# An antibody Fv against a halobacterial phosphopantetheine-binding protein

The target, a phosphopantetheine-binding protein from Halobacteria: MSTTTESTVDEIVAERLGLAESAFDDETRFEEDVDAESLDLVELAEAVEATVGVHVPDEDLADLETVGEFKAYVAERA

The starting Fv, heavy chain (HC) and light chain (LC): VH: QVQLQQPGTDLVKPGASVKLSCKASGYNTEYAYIHWVKQRPGQGLEWIGNIGLFSGKTNQNEKFKNKATLTVDKSSSTAYMHLSSLTSEDSAVYYCAIDLKGILYWGQGTTLTVSS VL: DIVMTQSQKFMSTSVGDRVSVTCKASQNVGNELAWYQQKPGQSPKALIYSASSRASGVPDRFTGSGSGTDFTLTISDVQSEDLTEYFCEQSASSVDTFGGGTKLEIK

Modelled complex:
């Protein structure tokens, strides 16, 4: 995953979750740490697919607990 | 379909400054990065830097640190490159390119001529 | 900066031939390598991304290969419109760099 792609993913996560980029890291848990809901994660995944071109099926998305896991999933398939 | 609009030509005098524009249009451009590339006549491609259309974050080639300044107007999806203290060495085609899905899509380029 | 070297500035070939353009990175770039075609007076056009993935609309005769530091663009069954210039680009670091270019010419 290129440096530009990584920056794009961080920016989407920040914008869709209403966070400053300094407010999360790879260990941040979507539900437990920032109270993200399933719809938030679906919208985040859709924005990533549109910009980065990686599709994250709902079944896989449900298993991604942390920002780091989501980024790794995208990085492996970018 | 994504499109990038750049002015075709610009003629400026040595010592002046110029602000080149690159307007992105189409779907899926909100979070994309715009890259700027210089090409002198008969020469190769030289990467100047990039800027995020959403965040305004930049990465820049150190060679151009004191020559080029990158900005963005998010509301119009337009990236700008300001070139200062122009000399004949700055005469070139300047391309913008949008990074979507790991692929660069290039504008048509602006031909800048610095001549007294 | 990562230096990208295309050691052949010019290569001669004939229509119908198979030609390979090489690109070497000064350090490991993984698969973060793209190939562009540029015809005279035109903007560059993407051919290959991620070292080996063909961009949309690019004919099957264009093939990218390699990883790490050594990369190859292969053109099988060369057509007259392919006799133009090719550049590699790395995007593994925050500073992108291009190879110096290789022009394919009629033999």
């Amino acid at each position: 995953m290129s440096t530009t792609t990584e920056s794009t993913v961080d920016e989407i996560v920040a914008e869709r979750l209403g966070l400053a980029e300094s407010a999360f890291d790879d260990e941040t848990r979507f539900e437990e740490d920032v109270d993200a809901e399933s719809l938030d994660l679906v919208e985040l995944a859709e924005a990533v697919e549109a910009t980065v071109g990686v599709h994250v099926p709902d079944e896989d998305l449900a298993d991604l607990e942390t920002v780091g896991e989501f980024k790794a999933y995208v990085a492996e398939r970018a | 379909q994504v499109q990038l609009q750049q002015p075709g030509t610009d003629l400026v005098k040595p010592g002046a400054s110029v602000k080149l524009s690159c307007k992105a249009s189409g779907y899926n451009t909100e979070y994309a990065y715009i890259h700027w590339v210089k090409q002198r006549p008969g020469q190769g491609l030289e990467w100047i830097g990039n800027i995020g259309l959403f965040s305004g974050k930049t990465n820049q080639n150190e060679k151009f640190k004191n020559k080029a300044t990158l900005t963005v107007d998010k509301s119009s999806s337009t990236a700008y490159m300001h070139l200062s203290s122009l000399t004949s060495e700055d005469s070139a085609v300047y391309y913008c390119a949008i990074d979507l899905k790991g692929i660069l899509y290039w504008g048509q380029g602006t031909t800048l001529t610095v001549s007294s | 900066d990562i230096v990208m070297t295309q050691s052949q500035k010019f290569m001669s070939t004939s229509v119908g031939d198979r030609v390979s353009v090489t690109c070497k990175a000064s350090q490991n770039v993984g698969n973060e390598l793209a190939w562009y075609q540029q015809k005279p007076g035109q903007s560059p056009k993407a051919l290959i991304y991620s070292a080996s993935s063909r961009a949309s609309g690019v004919p099957d005769r264009f093939t990218g290969s390699g990883s790490g530091t050594d990369f190859t663009l292969t053109i099988s069954d060369v057509q007259s419109e392919d006799l133009t210039e090719y550049f590699c680009e790395q995007s593994a670091s925050s500073v992108d760099t291009f190879g110096g270019g290789t022009k394919l010419e009629i033999k």

The site has two main parts. One is the target's N-terminus and first helix, including T4, E11, I12 and E15. The other is a helix end and loop around A50 to G53. At the start, HC Y31, Y33 and CDR-H2 meet the first helix, HC N28 and K101 reach the second patch, and LC E32 sits against M1 and S2.

Antibody residues carry HC or LC and are numbered sequentially along each chain; unprefixed residues belong to the target. All structures and binding outcomes here are computer predictions, not measurements. Each design changes the parent, meaning the best design so far, and is compared with it.

## CDR-H1 and CDR-H3

The HC Y31F variant should bind the target far more tightly than the starting Fv. The CDR-H1 tyrosine lies against I12 and E15 and hydrogen bonds to E15. Phenylalanine gives up that bond, keeps both neighbours and adds E11, which HC F54 now reaches too. A plain ring seems to suit the nonpolar surface offered by I12 and the glutamate stems. This design becomes the parent.

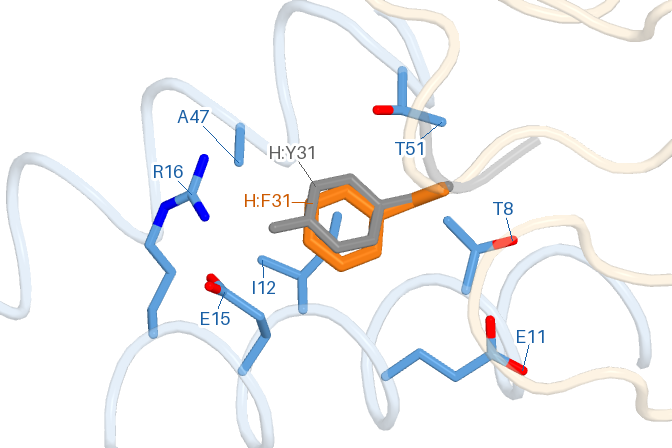
HC Y31F near E11, I12 and E15, with the old side chain gray, the new one orange and target residues blue. Dashes in these pictures mark polar contacts in a single prediction; only those that persist from model to model count as bonds in the text.

HC K101V, in CDR-H3, probably makes a worse binder. Lysine lies along A50, V52 and G53 while its backbone hydrogen bonds to that of T51. Valine keeps only V52. New hydrogen bonds elsewhere, including HC N28 to the A50 backbone, apparently cannot make up the loss, and the lysine stays.

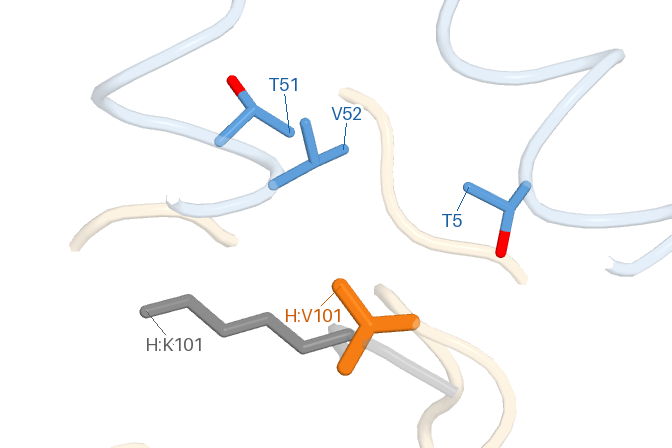
HC K101V near T51 and V52, with the old binder laid onto the new pose.

Under HC F31L/LC S94K, predicted affinity drops sharply. The first change removes the ring from E11, I12 and E15; the second puts a charge in CDR-L3 where serine only grazes T3. The model no longer places the antibody reliably, and either change could be responsible. Neither is kept.

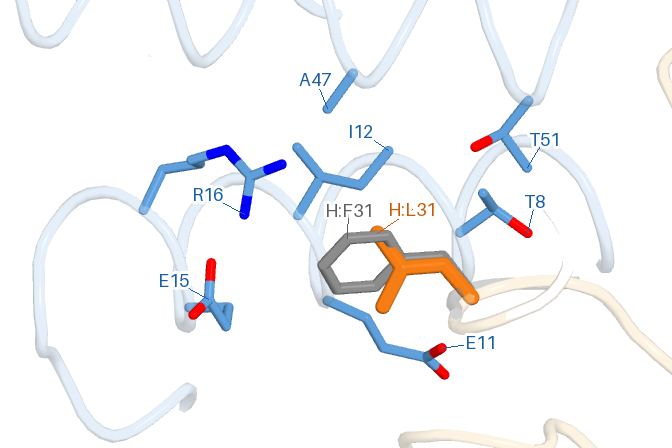
HC F31L laid onto the earlier pose, near E11, I12 and E15.

The computed effect of HC E30I on binding is strongly negative. This CDR-H1 glutamate sits close to E15, so replacing it might be expected to relieve a repulsion. Instead, the variant has no dependable binding pose. The contacts don't explain why, and the parent stands.

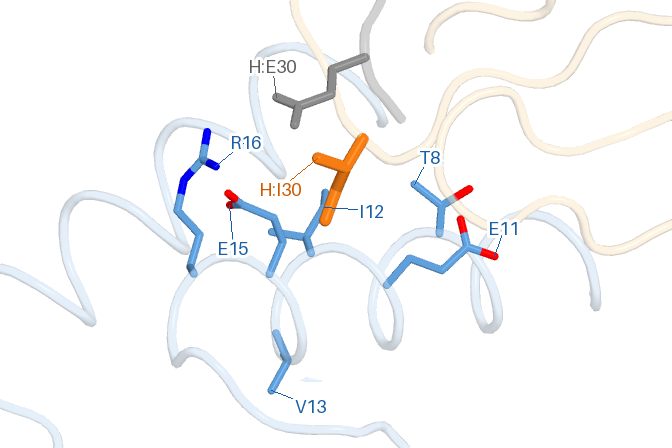
HC E30I laid onto the earlier pose, near I12, E15 and R16.

## CDR-L3 and the HC contacts

With LC S91F, predicted binding weakens. Serine at this CDR-L3 position just brushes S2, and the much larger ring does no more. LC E32 gains a hydrogen bond to the S2 backbone, so the contacts offer no clear cause for the decline. The change is dropped.

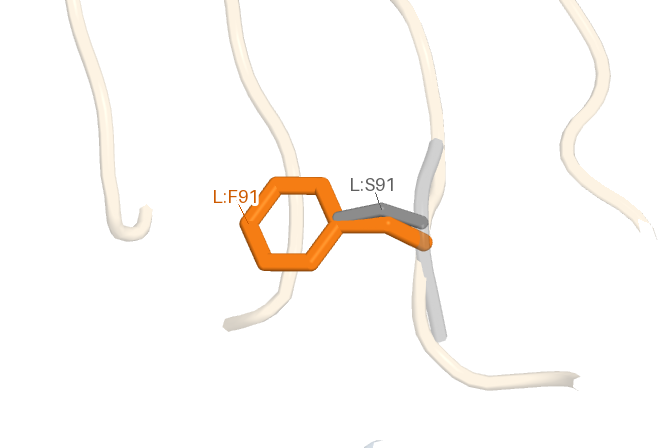
LC S91F, with no target residue close enough to be drawn.

Carrying HC Y33M, the modelled complex appears far less stable than the parent. The CDR-H1 tyrosine rests against T4 and E11 and hydrogen bonds to E11. Methionine has neither a flat ring nor a hydroxyl, which may be why no convincing pose emerges. Tyrosine is retained.

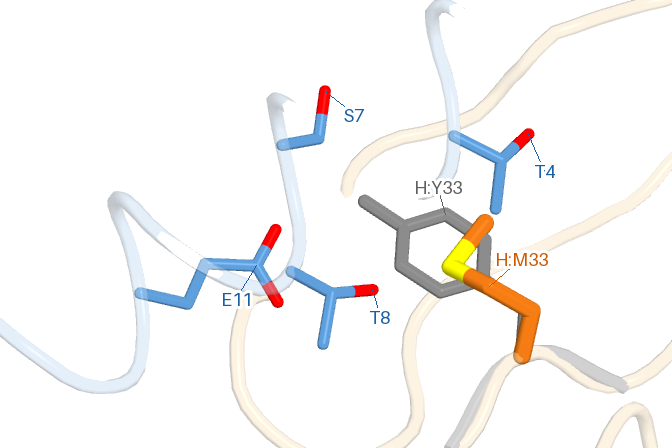
HC Y33M laid onto the earlier pose, near T4, S7, T8 and E11.

The HC K101L variant is expected to bind much less tightly than the parent. Like valine, leucine holds on to V52 but loses A50, G53 and the backbone bond to T51. The salt bridge from HC K57 to E11 also goes, despite small gains elsewhere. Branched, nonpolar side chains seem poorly suited to this stretch of target backbone, so lysine remains.

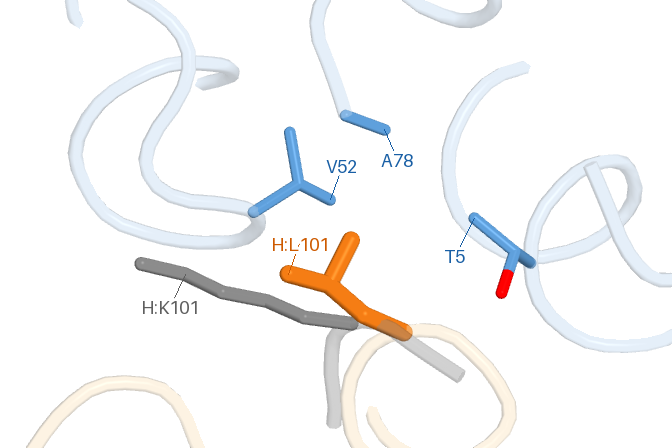
HC K101L near V52 and A78, with the old binder laid onto the new pose.

HC F31I is probably a far worse binder. The ring spanning E11, I12 and E15 gives way to a shorter side chain that branches near the backbone, and the pose becomes uncertain. Isoleucine is hydrophobic too, so shape is the likely issue. The parent keeps its phenylalanine.

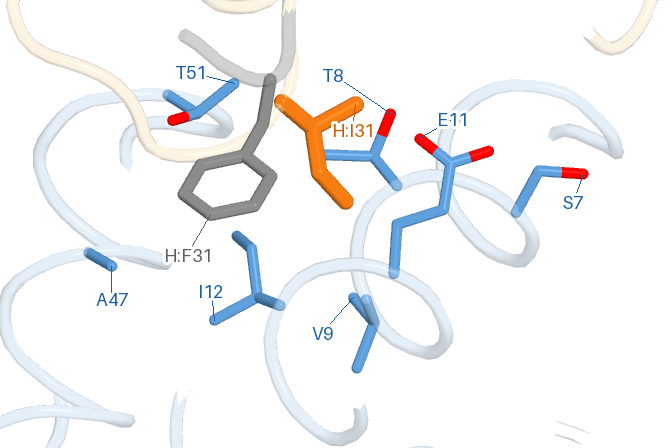
HC F31I laid onto the earlier pose, near T8, E11 and I12.

Under LC S93F, predicted affinity holds about steady. This CDR-L3 serine skims T3, and phenylalanine skims S2 instead. The position appears to have room for a ring but little for it to grip, and the change is not taken up.

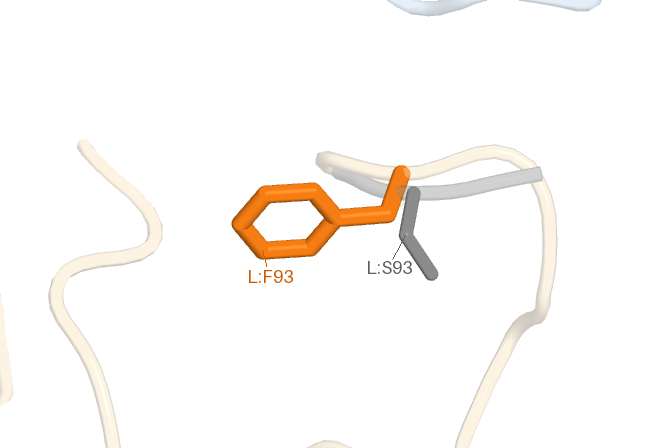
LC S93F, with no target residue near enough to show.

The effect of HC Y33F/N59D on modelled binding is severely negative. HC Y33F removes the hydroxyl that bonds to E11, while HC N59D adds an acid at the fringe of T4, facing an already acidic target. Either could account for the lack of a trustworthy pose. Both are discarded.

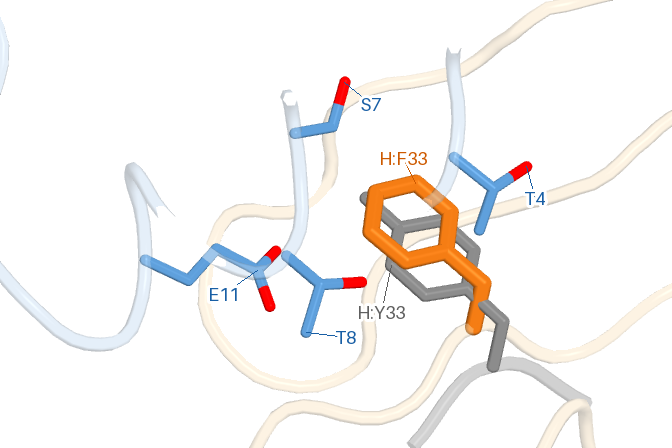
HC Y33F near T4, S7, T8 and E11.

## The T51 patch and the first helix

With HC L100F/G102Q, predicted binding improves. In CDR-H3, leucine only grazes T51 and glycine makes no lasting contact. Now phenylalanine settles against T51, while glutamine hydrogen bonds to the V52 backbone and reaches A78. HC F31 also gains a backbone hydrogen bond to T8, though HC K101 loses A50. This design alone cannot divide the credit, and the pair enters the parent together.

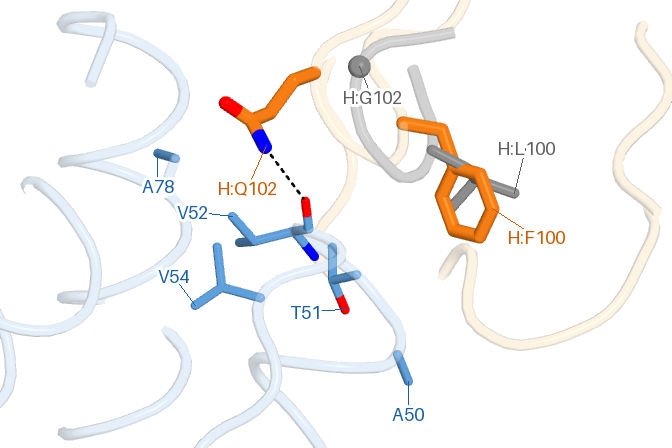
HC L100F/G102Q near T51, V52 and A78.

Carrying HC F31I, this newer complex also appears far less stable in the model. The parent's phenylalanine covers E11, I12 and E15, with its backbone bonded to T8; with isoleucine, the antibody again cannot be placed with confidence. The extra CDR-H3 contacts evidently don't compensate, and the ring stays.

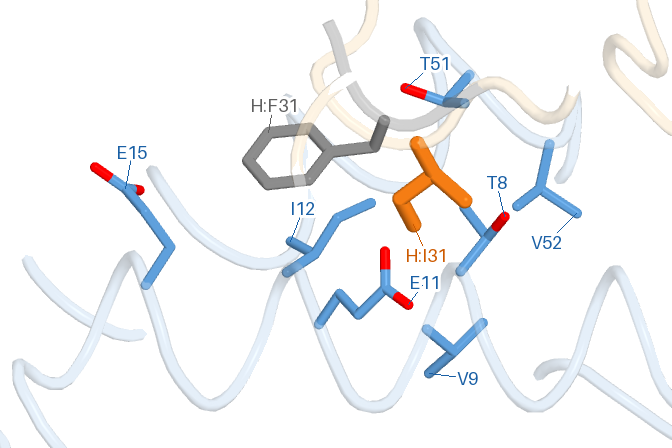
HC F31I laid onto the earlier pose, near T8, E11, I12 and E15.

The HC T29I/K101Q variant should bind more tightly than the parent. Glutamine preserves lysine's backbone bond to T51 and its contacts with V52 and G53, and adds a hydrogen bond to the A50 backbone. A positive charge is therefore apparently unnecessary here. HC position 29 has no steady target contact before or after, which makes glutamine the likelier contributor, although isoleucine could be shaping CDR-H1. Both carry forward.

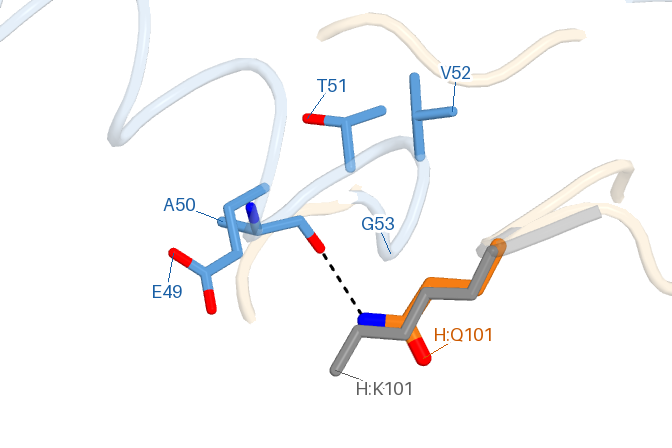
HC K101Q near A50, T51, V52 and G53.

HC F100L, which restores the original leucine, is probably a neutral change for binding. In this background, either side chain only brushes A50 and T51, and small gains and losses occur elsewhere. This hints that HC G102Q mattered more in the earlier pair. The parent keeps phenylalanine.

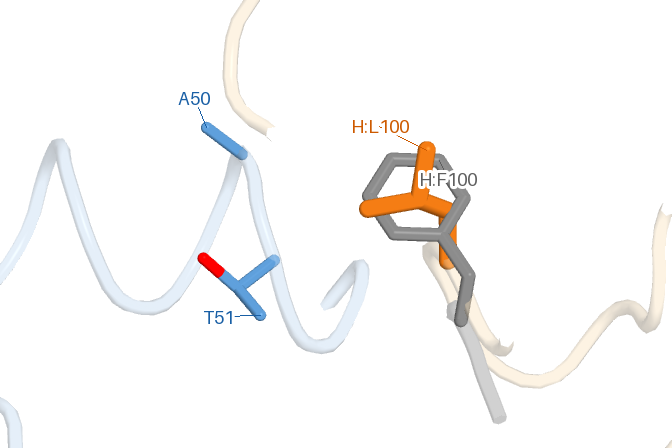
HC F100L beside A50 and T51.

Under HC F31R/Y33F, computed affinity falls steeply. Arginine might seem a natural partner for E11 and E15, but it replaces the ring over I12, while the second change removes the hydroxyl bonded to E11. No reliable pose results, and the two effects cannot be separated. The parent is unchanged.

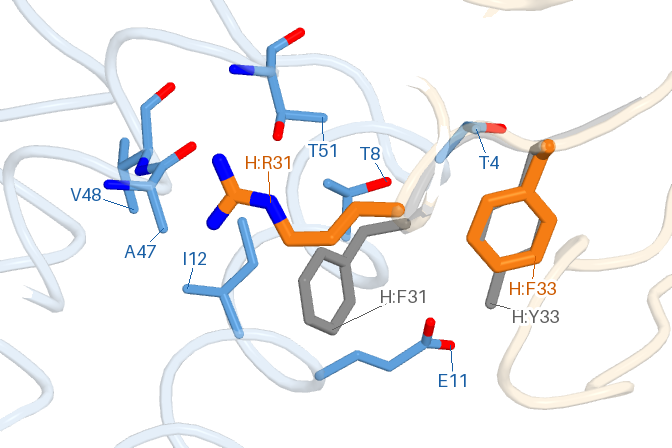
HC F31R/Y33F laid onto the earlier pose, near T4, T8, E11 and I12.

## Around T3 and T4

The predicted effect of HC D99L on binding is positive. Aspartate and leucine both lie against T4 from CDR-H3, so the partner stays the same and the chemistry changes. Leucine plausibly suits the threonine's methyl group and avoids burying a negative charge against an acidic target. This design is the new parent.

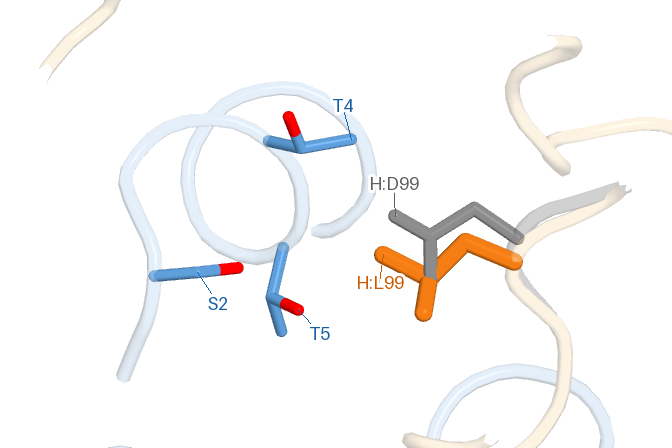
HC D99L near S2, T4 and T5.

With LC S94I, predicted binding stays about level. Isoleucine makes fuller contact with T3 than serine does, and HC H35 now meets T4. These additions at the edge of the site seem to count for little, and the serine stays.

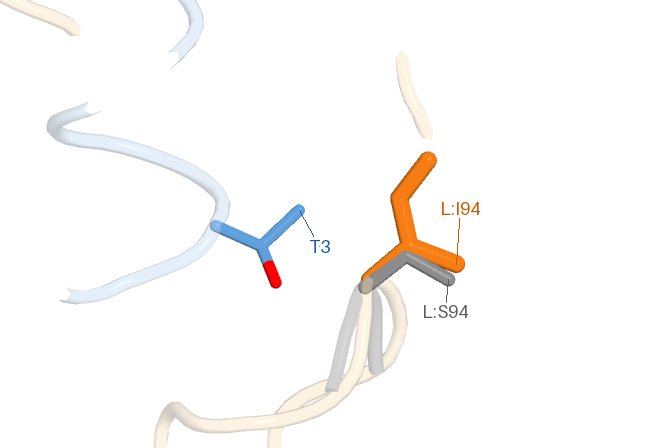
LC S94I beside T3.

## The whole interface

The best design carries HC T29I/Y31F/D99L/L100F/K101Q/G102Q with the LC unchanged. It has a confidently modelled interface and is predicted to bind far better than the starting Fv.

Its sequences: VH: QVQLQQPGTDLVKPGASVKLSCKASGYNIEFAYIHWVKQRPGQGLEWIGNIGLFSGKTNQNEKFKNKATLTVDKSSSTAYMHLSSLTSEDSAVYYCAILFQQILYWGQGTTLTVSS VL: DIVMTQSQKFMSTSVGDRVSVTCKASQNVGNELAWYQQKPGQSPKALIYSASSRASGVPDRFTGSGSGTDFTLTISDVQSEDLTEYFCEQSASSVDTFGGGTKLEIK

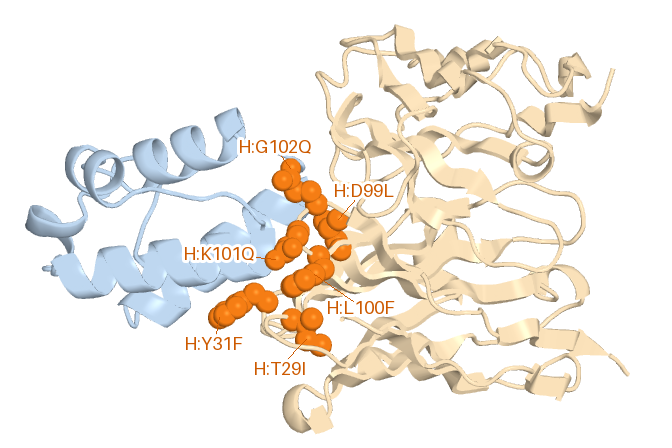
The final complex, with the target pale blue, the binder pale orange and side chains that differ from the start as orange spheres.

On the target's first helix, the predictions favor two aromatic residues. HC 31 does best as phenylalanine across E11, I12 and E15, and every design without a ring there fares far worse. HC 33 is best left as tyrosine, against T4 and S7 and hydrogen bonded to E11, though its hydroxyl is never tested alone. CDR-H2 supports them without being varied at these positions: HC N50 bonds to T4, HC F54 covers E15, HC S55 bonds to E11, and HC K57 forms salt bridges with E11 and E21.

In CDR-H3, the predictions favor nonpolar leucine over aspartate at HC 99, against T4. HC 101 suits a long, polar-tipped side chain such as glutamine, which follows the backbone from A50 to G53; valine and leucine are best avoided there. Glutamine at HC 102 extends the interface to A78, while HC 100 accepts leucine or phenylalanine.

LC E32 holds M1 and S2 at the rim, but larger hydrophobic residues in CDR-L3 bring no predicted gain. Nor is every apparent charge clash worth removing: the predictions favor keeping HC E30 over isoleucine, despite its closeness to E15.